# Nanobody mutations at an enoyl-CoA hydratase interface

The target is enoyl-CoA hydratase from Mycobacteriales.

Target sequence: MNHVRTQDFSVIRCASADGIRHIQLSDAERNNTLGPQMVMELRTAIEKSTASETLLFSAEGRNFCAGGDHDELAKLSTDEFRAYVTGLKSLFGEILTASPSVVCVQRAAVGGGAELALRADLILAGDDAYFQFPQLSVGARVGAETLALLISRVGLGKARRWCLTGERIDAPSALKAGLIDDVVEPSELLSVGTDLAKKLAELSGAGVSRFKSTVNSLIVPADHSGIAVR

Starting nanobody, numbered sequentially along the chain: EVQLVESGGGLVQAGGSLRLSCAASGFTLSNSNMYWYRQAPGKEREWVAAIILRRFPYYADSVKGRFTISRDNSKNTVYLQMNSLKPEDTAVYYCNVLVFITEFDITDYWGQGTQVTVSS

Co-folded model of the target and the binder:
Amino acid sequence: MNHVRTQDFSVIRCASADGIRHIQLSDAERNNTLGPQMVMELRTAIEKSTASETLLFSAEGRNFCAGGDHDELAKLSTDEFRAYVTGLKSLFGEILTASPSVVCVQRAAVGGGAELALRADLILAGDDAYFQFPQLSVGARVGAETLALLISRVGLGKARRWCLTGERIDAPSALKAGLIDDVVEPSELLSVGTDLAKKLAELSGAGVSRFKSTVNSLIVPADHSGIAVR
Amino acid sequence: EVQLVESGGGLVQAGGSLRLSCAASGFTLSNSNMYWYRQAPGKEREWVAAIILRRFPYYADSVKGRFTISRDNSKNTVYLQMNSLKPEDTAVYYCNVLVFITEFDITDYWGQGTQVTVSS
Repeated sequence: MNHVRTQDFSVIRCASADGIRHIQLSDAERNNTLGPQMVMELRTAIEKSTASETLLFSAEGRNFCAGGDHDELAKLSTDEFRAYVTGLKSLFGEILTASPSVVCVQRAAVGGGAELALRADLILAGDDAYFQFPQLSVGARVGAETLALLISRVGLGKARRWCLTGERIDAPSALKAGLIDDVVEPSELLSVGTDLAKKLAELSGAGVSRFKSTVNSLIVPADHSGIAVR
Repeated sequence: EVQLVESGGGLVQAGGSLRLSCAASGFTLSNSNMYWYRQAPGKEREWVAAIILRRFPYYADSVKGRFTISRDNSKNTVYLQMNSLKPEDTAVYYCNVLVFITEFDITDYWGQGTQVTVSS
């Protein structure tokens, strides 16, 4: 019996094997929206990983993550909304500062879903994937941490254009711009991502931790980061 | 100084209408989530309606179809149009605004409330 004290997760699935903590978004009916339950369960899954594990993120269903669910968010009280925003900050900071991570994106990564993907160290996409930053068109924000990561990957021009237009960025365009690290056949996405995660799991944890800390200090503004001292 | 001031409450017969206003000063509503709450005597404060993001009004099931939340950015004011009022709508109505300072740093403000009384 591998180390799993199974919690009943409702919107994700988790497994640990071969130095990998595989975290799969599994709310396909709602396009894996990044709502309060999803945020809480992702944080729990990361918290329960060991320092020696590499994180592998994937998604079940058609789309990787469609971002926030307006109906769900609108029903939150003001205090619950504040807790949600605090939880989201913590989730993003944990991914940035945790063990090495690989994310596998199929189809839509939109708004908060694109922001989630940007927190991973390595980003793989199926050739059917697209990214979208539509926050400005709906009166939301693209946060400073997301902008820092996006600008660092694609440069100011592309980052500005994509956020202002809200246009879809297909996988070939995302690769060419540097938003993502590789494009693979959708049927091979998880196996290629798993192999990459295994390669990262062979690295020294202390060395990786220092590397990520250095990268984050050069890129992410301290005043707007989701990085927390834990 | 930041203030939210509700107005438009009063006594109305069942089936009637009222329009509540919440005027903001000291900040602009354009970068905010806007909420209406109500509290009946002896009950907990409950959410009634919200505008989150720029355009997405939402309602509690008990008021859906009868109440409409809206805003006028030029007057820095949020409204609650209440139609087909019922005695169970009797409560103090509060305006609440959640302001994003950054994407992860938020604060909120409350008005003092306005009484709505619906007689049978």

All structures and binding outcomes here are computed, and none has been measured.

## 1. L98P

The predicted effect of L98P on binding is strongly negative relative to the starting design, the initial reference. In CDR3, Leu98 rests against target Thr78 and Phe81; with proline, the complex cannot be modelled reliably. Proline restricts the backbone and lacks an amide hydrogen, so it may distort the base of this loop.

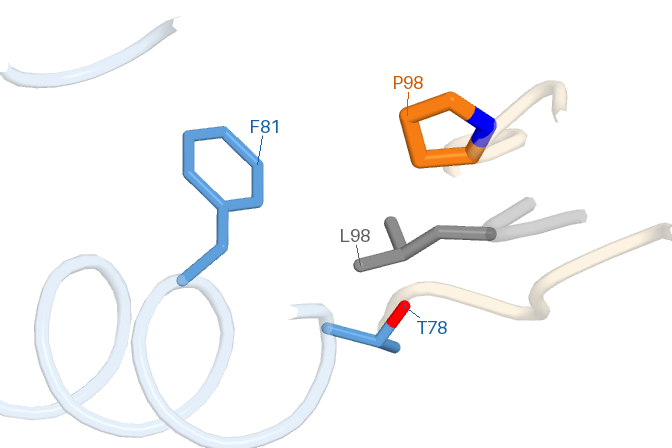
L98P beside target Thr78 and Phe81, with the old side chain gray, the new one orange and target residues blue. These views use one predicted model apiece and draw its polar contacts as dashes; the text follows the consensus of the predictions, so the two can differ.

## 2. N33S

The N33S candidate is predicted to bind much less strongly than the reference. Asn33 in CDR1 only grazes target Phe81, yet serine leaves no dependable binding arrangement. So small a contact does not explain the loss; asparagine may help shape the nanobody's own loops.

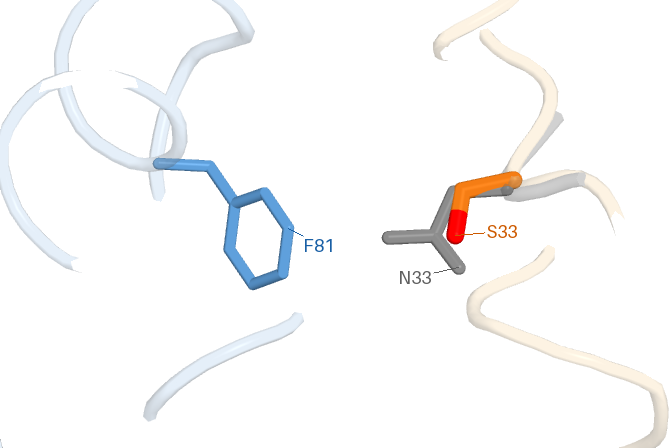
N33S near target Phe81.

## 3. F100L

F100L in CDR3 weakens modelled binding. Phe100 lies against target Phe81, whereas leucine gives up that contact. Binder residues 100 and 101 gain backbone hydrogen bonds to target Arg141, and binder Tyr58 loses its packing against target His70. The new bonds apparently do not compensate for the lost aromatic pairing.

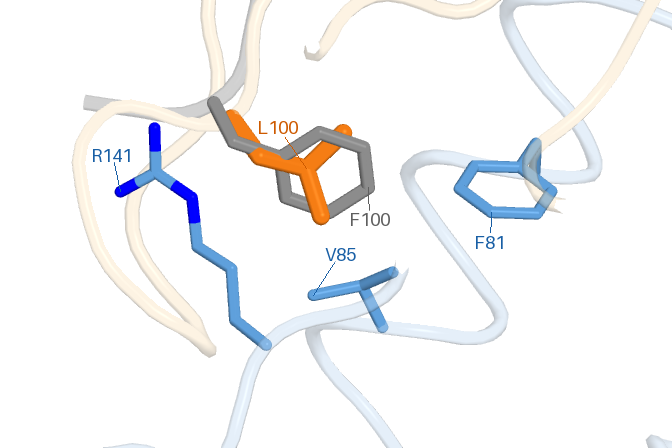
F100L with target Phe81, Val85 and Arg141.

## 4. L53Y

With L53Y, interaction with the target is predicted to be favoured. Leu53 in CDR2 contacts target His70 and Ala140; tyrosine keeps both and adds Gly139. Its broad ring plausibly fills more of the space between the His70 helix and this loop, where glycine leaves the backbone accessible. The mutation is carried forward as the new reference.

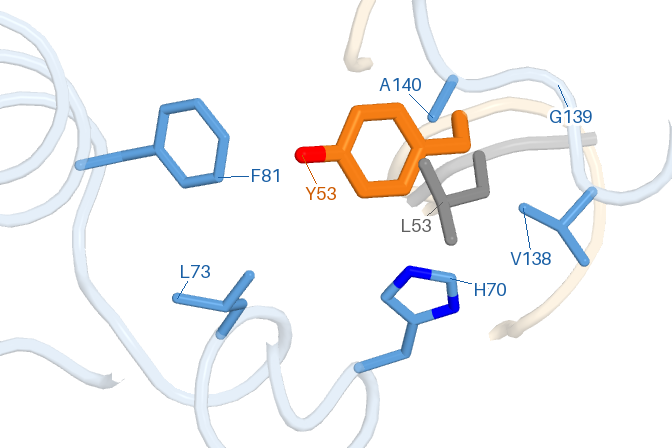
L53Y among target His70, Leu73, Phe81 and Val138 to Ala140.

## 5. Y58F

Y58F is expected to impair binding. In the reference, Tyr58 of CDR2 packs against target Asp71 and Ala74 and hydrogen-bonds to Asp71. Phenylalanine retains the packing and adds His70 but cannot form that bond, and binder Tyr37 also loses a hydrogen bond to target Thr78. A ring beside the acidic Asp71 seems less suitable without its hydroxyl.

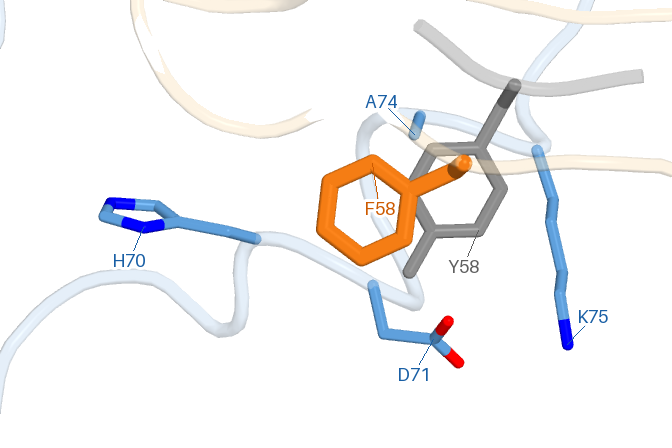
Y58F with target His70, Asp71, Ala74 and Lys75.

## 6. Y58G

For Y58G, the predicted strength of binding grows substantially. Glycine surrenders the hydrogen bond and packing of Tyr58, leaving only a faint contact with target Ala74. Meanwhile, binder Tyr53 reaches target Phe81, and binder Lys64 comes near the similarly charged target Lys75.

Together with Y58F, this suggests that a ring at position 58 hinders the fit, a cost that tyrosine's hydrogen bond only partly offsets. Removing it may let CDR2 settle more favourably. The L53Y/Y58G design becomes the reference.

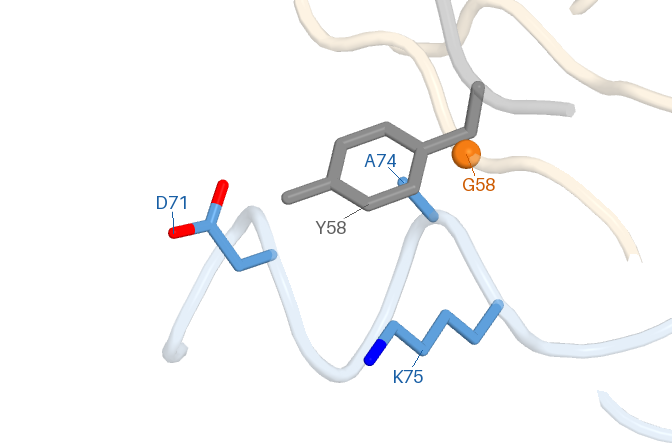
Y58G near target Asp71, Ala74 and Lys75.

## 7. Y35L

The computed effect of Y35L on binding is negative. Tyr35 in CDR1 packs against target Thr78, while leucine merely brushes Leu76 and Thr78. The shorter side chain probably supports Thr78 less well, and new contacts of binder Ile52 with target His70 and binder Ile106 with target Phe81 do not appear to make up for it.

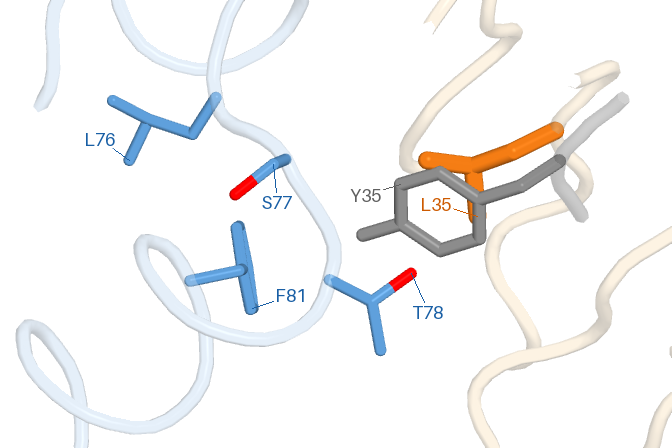
Y35L beside target Leu76, Ser77, Thr78 and Phe81.

## 8. I101L

The I101L candidate is predicted to bind about as strongly as the reference, which is retained. Ile101 in CDR3 has only a glancing contact with target Arg141. Leucine adds equally light contacts with Ala228 and Val229, presumably too marginal to matter.

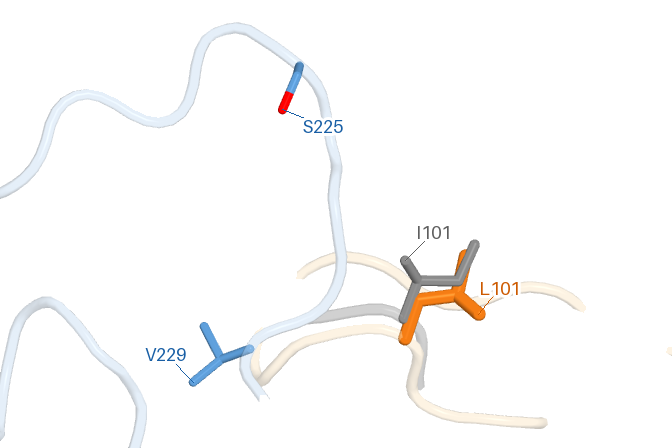
I101L near target Ser225 and Val229.

## 9. F56M

F56M in CDR2 weakens predicted binding. Phe56 spans target His70 and Val138, but methionine keeps only His70. A rigid, flat ring seems better suited to bridging these two helical residues than a flexible chain.

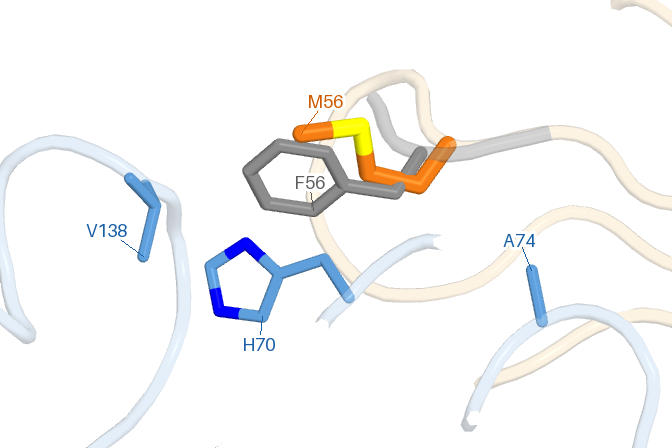
F56M with target His70, Ala74 and Val138.

## 10. D108Q

With D108Q, the modelled interaction is essentially unaffected, and the reference stays. Asp108 in CDR3 contacts target Thr78 and forms a salt bridge with Arg82; neutral glutamine keeps only the Thr78 contact.

Binder Tyr37 and Leu98 gain packing against target Thr78 and Arg82, respectively. Binder Glu103 gains a hydrogen bond to the backbone of target Gly143, while binder Arg54 leaves target Gly139. The salt bridge may contribute little, or these shifts may offset its loss.

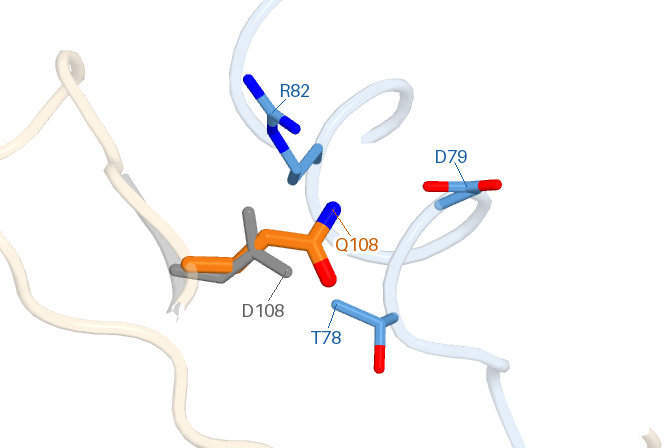
D108Q beside target Thr78, Asp79 and Arg82.

## 11. R55Y

R55Y is expected to make no real difference to binding and is not kept. Arg55 in CDR2 leans on target Val138, whereas tyrosine finds no lasting partner. Neither that contact nor the positive charge appears essential.

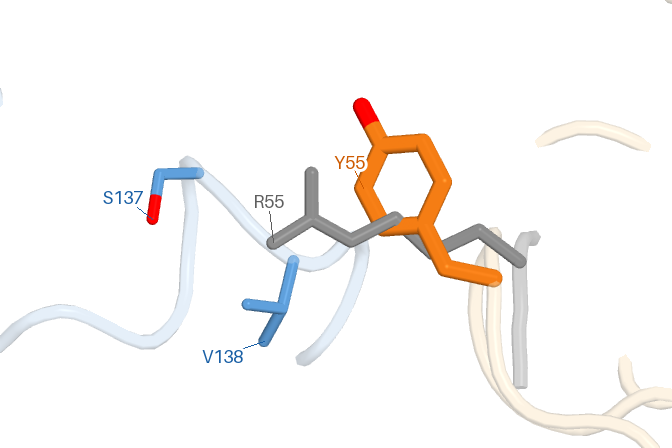
R55Y near target Ser137 and Val138.

## 12. L98Q

For L98Q, the predicted strength of binding persists, so the reference is unchanged. Unlike Leu98, glutamine misses target Phe81, but it still packs against Thr78 and hydrogen-bonds to its backbone. Binder Asp105 gains a salt bridge with target Lys89, and binder Lys64 moves away from target Lys75. Binder Asp108 leaves target Thr78 and approaches the like-charged Asp79.

These changes may cancel out. Tolerance of glutamine also suggests that proline's effect here arises from the backbone more than from lost hydrophobic contact.

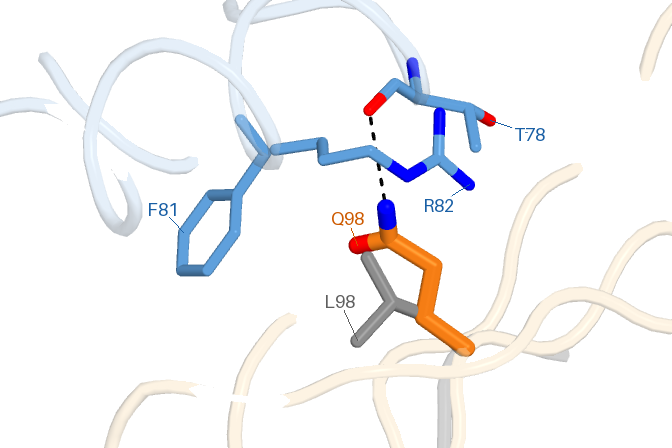
L98Q with target Thr78, Phe81 and Arg82.

## 13. I101V

The predicted effect of I101V on binding is neutral, and it is not adopted. Valine is one carbon smaller than Ile101 and skims target Arg141 in the same way, so the extra carbon seems to add little.

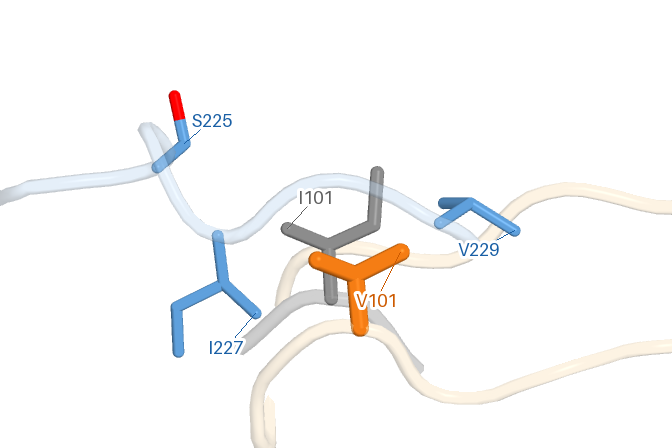
I101V near target Ser225, Ile227 and Val229.

## 14. I101F

The I101F candidate is modelled to bind much like the reference, which stands. Phenylalanine loses the faint contact of Ile101 with target Arg141 and makes no steady replacement. The similar outcomes of all three substitutions imply that this CDR3 position is peripheral.

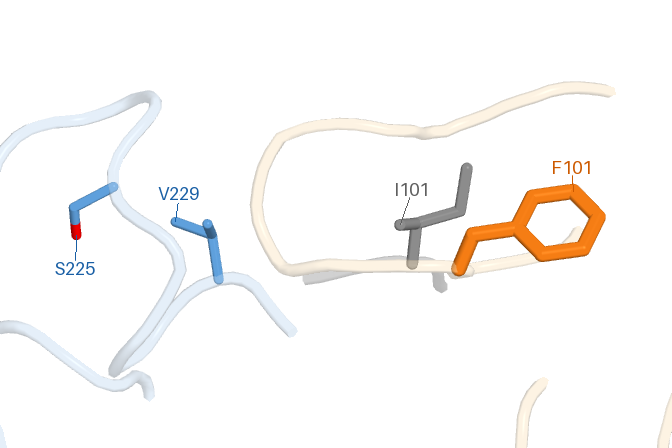
I101F near target Ser225 and Val229.

## 15. S30Y

S30Y in CDR1 leaves predicted binding about as it is and is not carried forward. Neither serine nor tyrosine touches the target consistently, so the added ring probably lies outside the interface.

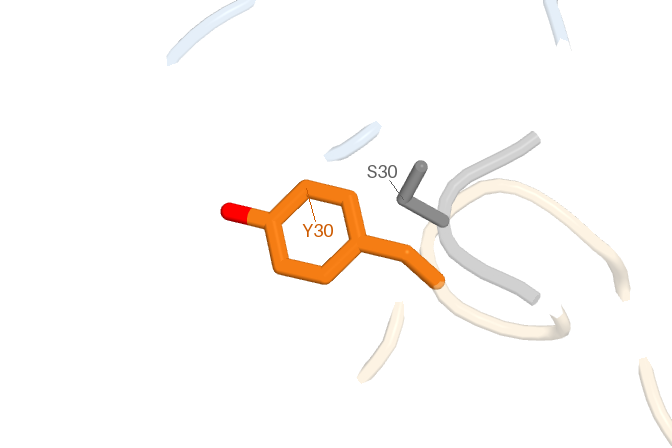
S30Y, with no target residue close enough to be drawn.

## Final design

The best design is L53Y/Y58G. It is predicted to bind much more strongly than the starting nanobody, and its interface is modelled with confidence.

Final sequence: EVQLVESGGGLVQAGGSLRLSCAASGFTLSNSNMYWYRQAPGKEREWVAAIIYRRFPGYADSVKGRFTISRDNSKNTVYLQMNSLKPEDTAVYYCNVLVFITEFDITDYWGQGTQVTVSS

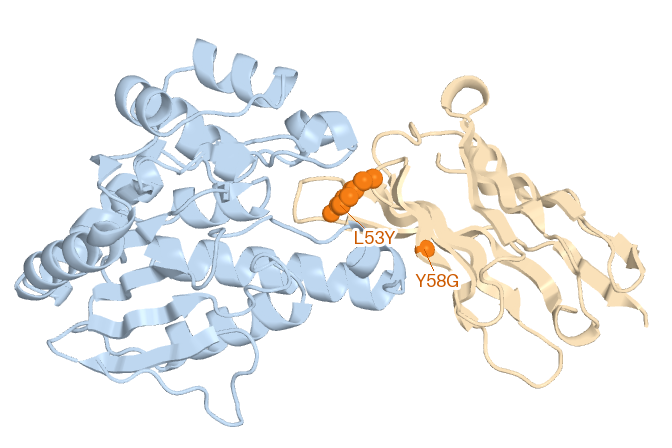
The final complex, with the target pale blue, the binder pale orange and the L53Y/Y58G changes as orange spheres.

## What the predictions favour

Against this largely helical site, the predictions favour aromatic side chains at specific binder positions. Tyr53 fits among target His70, Phe81, Gly139 and Ala140, and Phe56 bridges target His70 and Val138. Phe100 meets target Phe81, and Tyr35 supports target Thr78. Each outperforms the aliphatic alternative in the models. Position 58, facing target Asp71 and Ala74, instead favours glycine over either ring tested.

Several unmutated positions also carry the modelled interface, although their preferences are untested. Binder Tyr37 and Asn96 hydrogen-bond to target Thr78, and binder Glu103 to the backbone of target Ala144. Binder Ile52 covers target Leu73 and Ala74, while binder Phe104 and Ile106 supply hydrophobic packing along the target helix from Arg82 to Phe92.

Binder positions 30, 55, 101 and 108 tolerate the substitutions tried, and position 98 accepts leucine or glutamine. The predictions argue against proline at 98, serine in place of Asn33, a ring at 58, and trading the rings at 35, 53, 56 or 100 for the aliphatic side chains examined.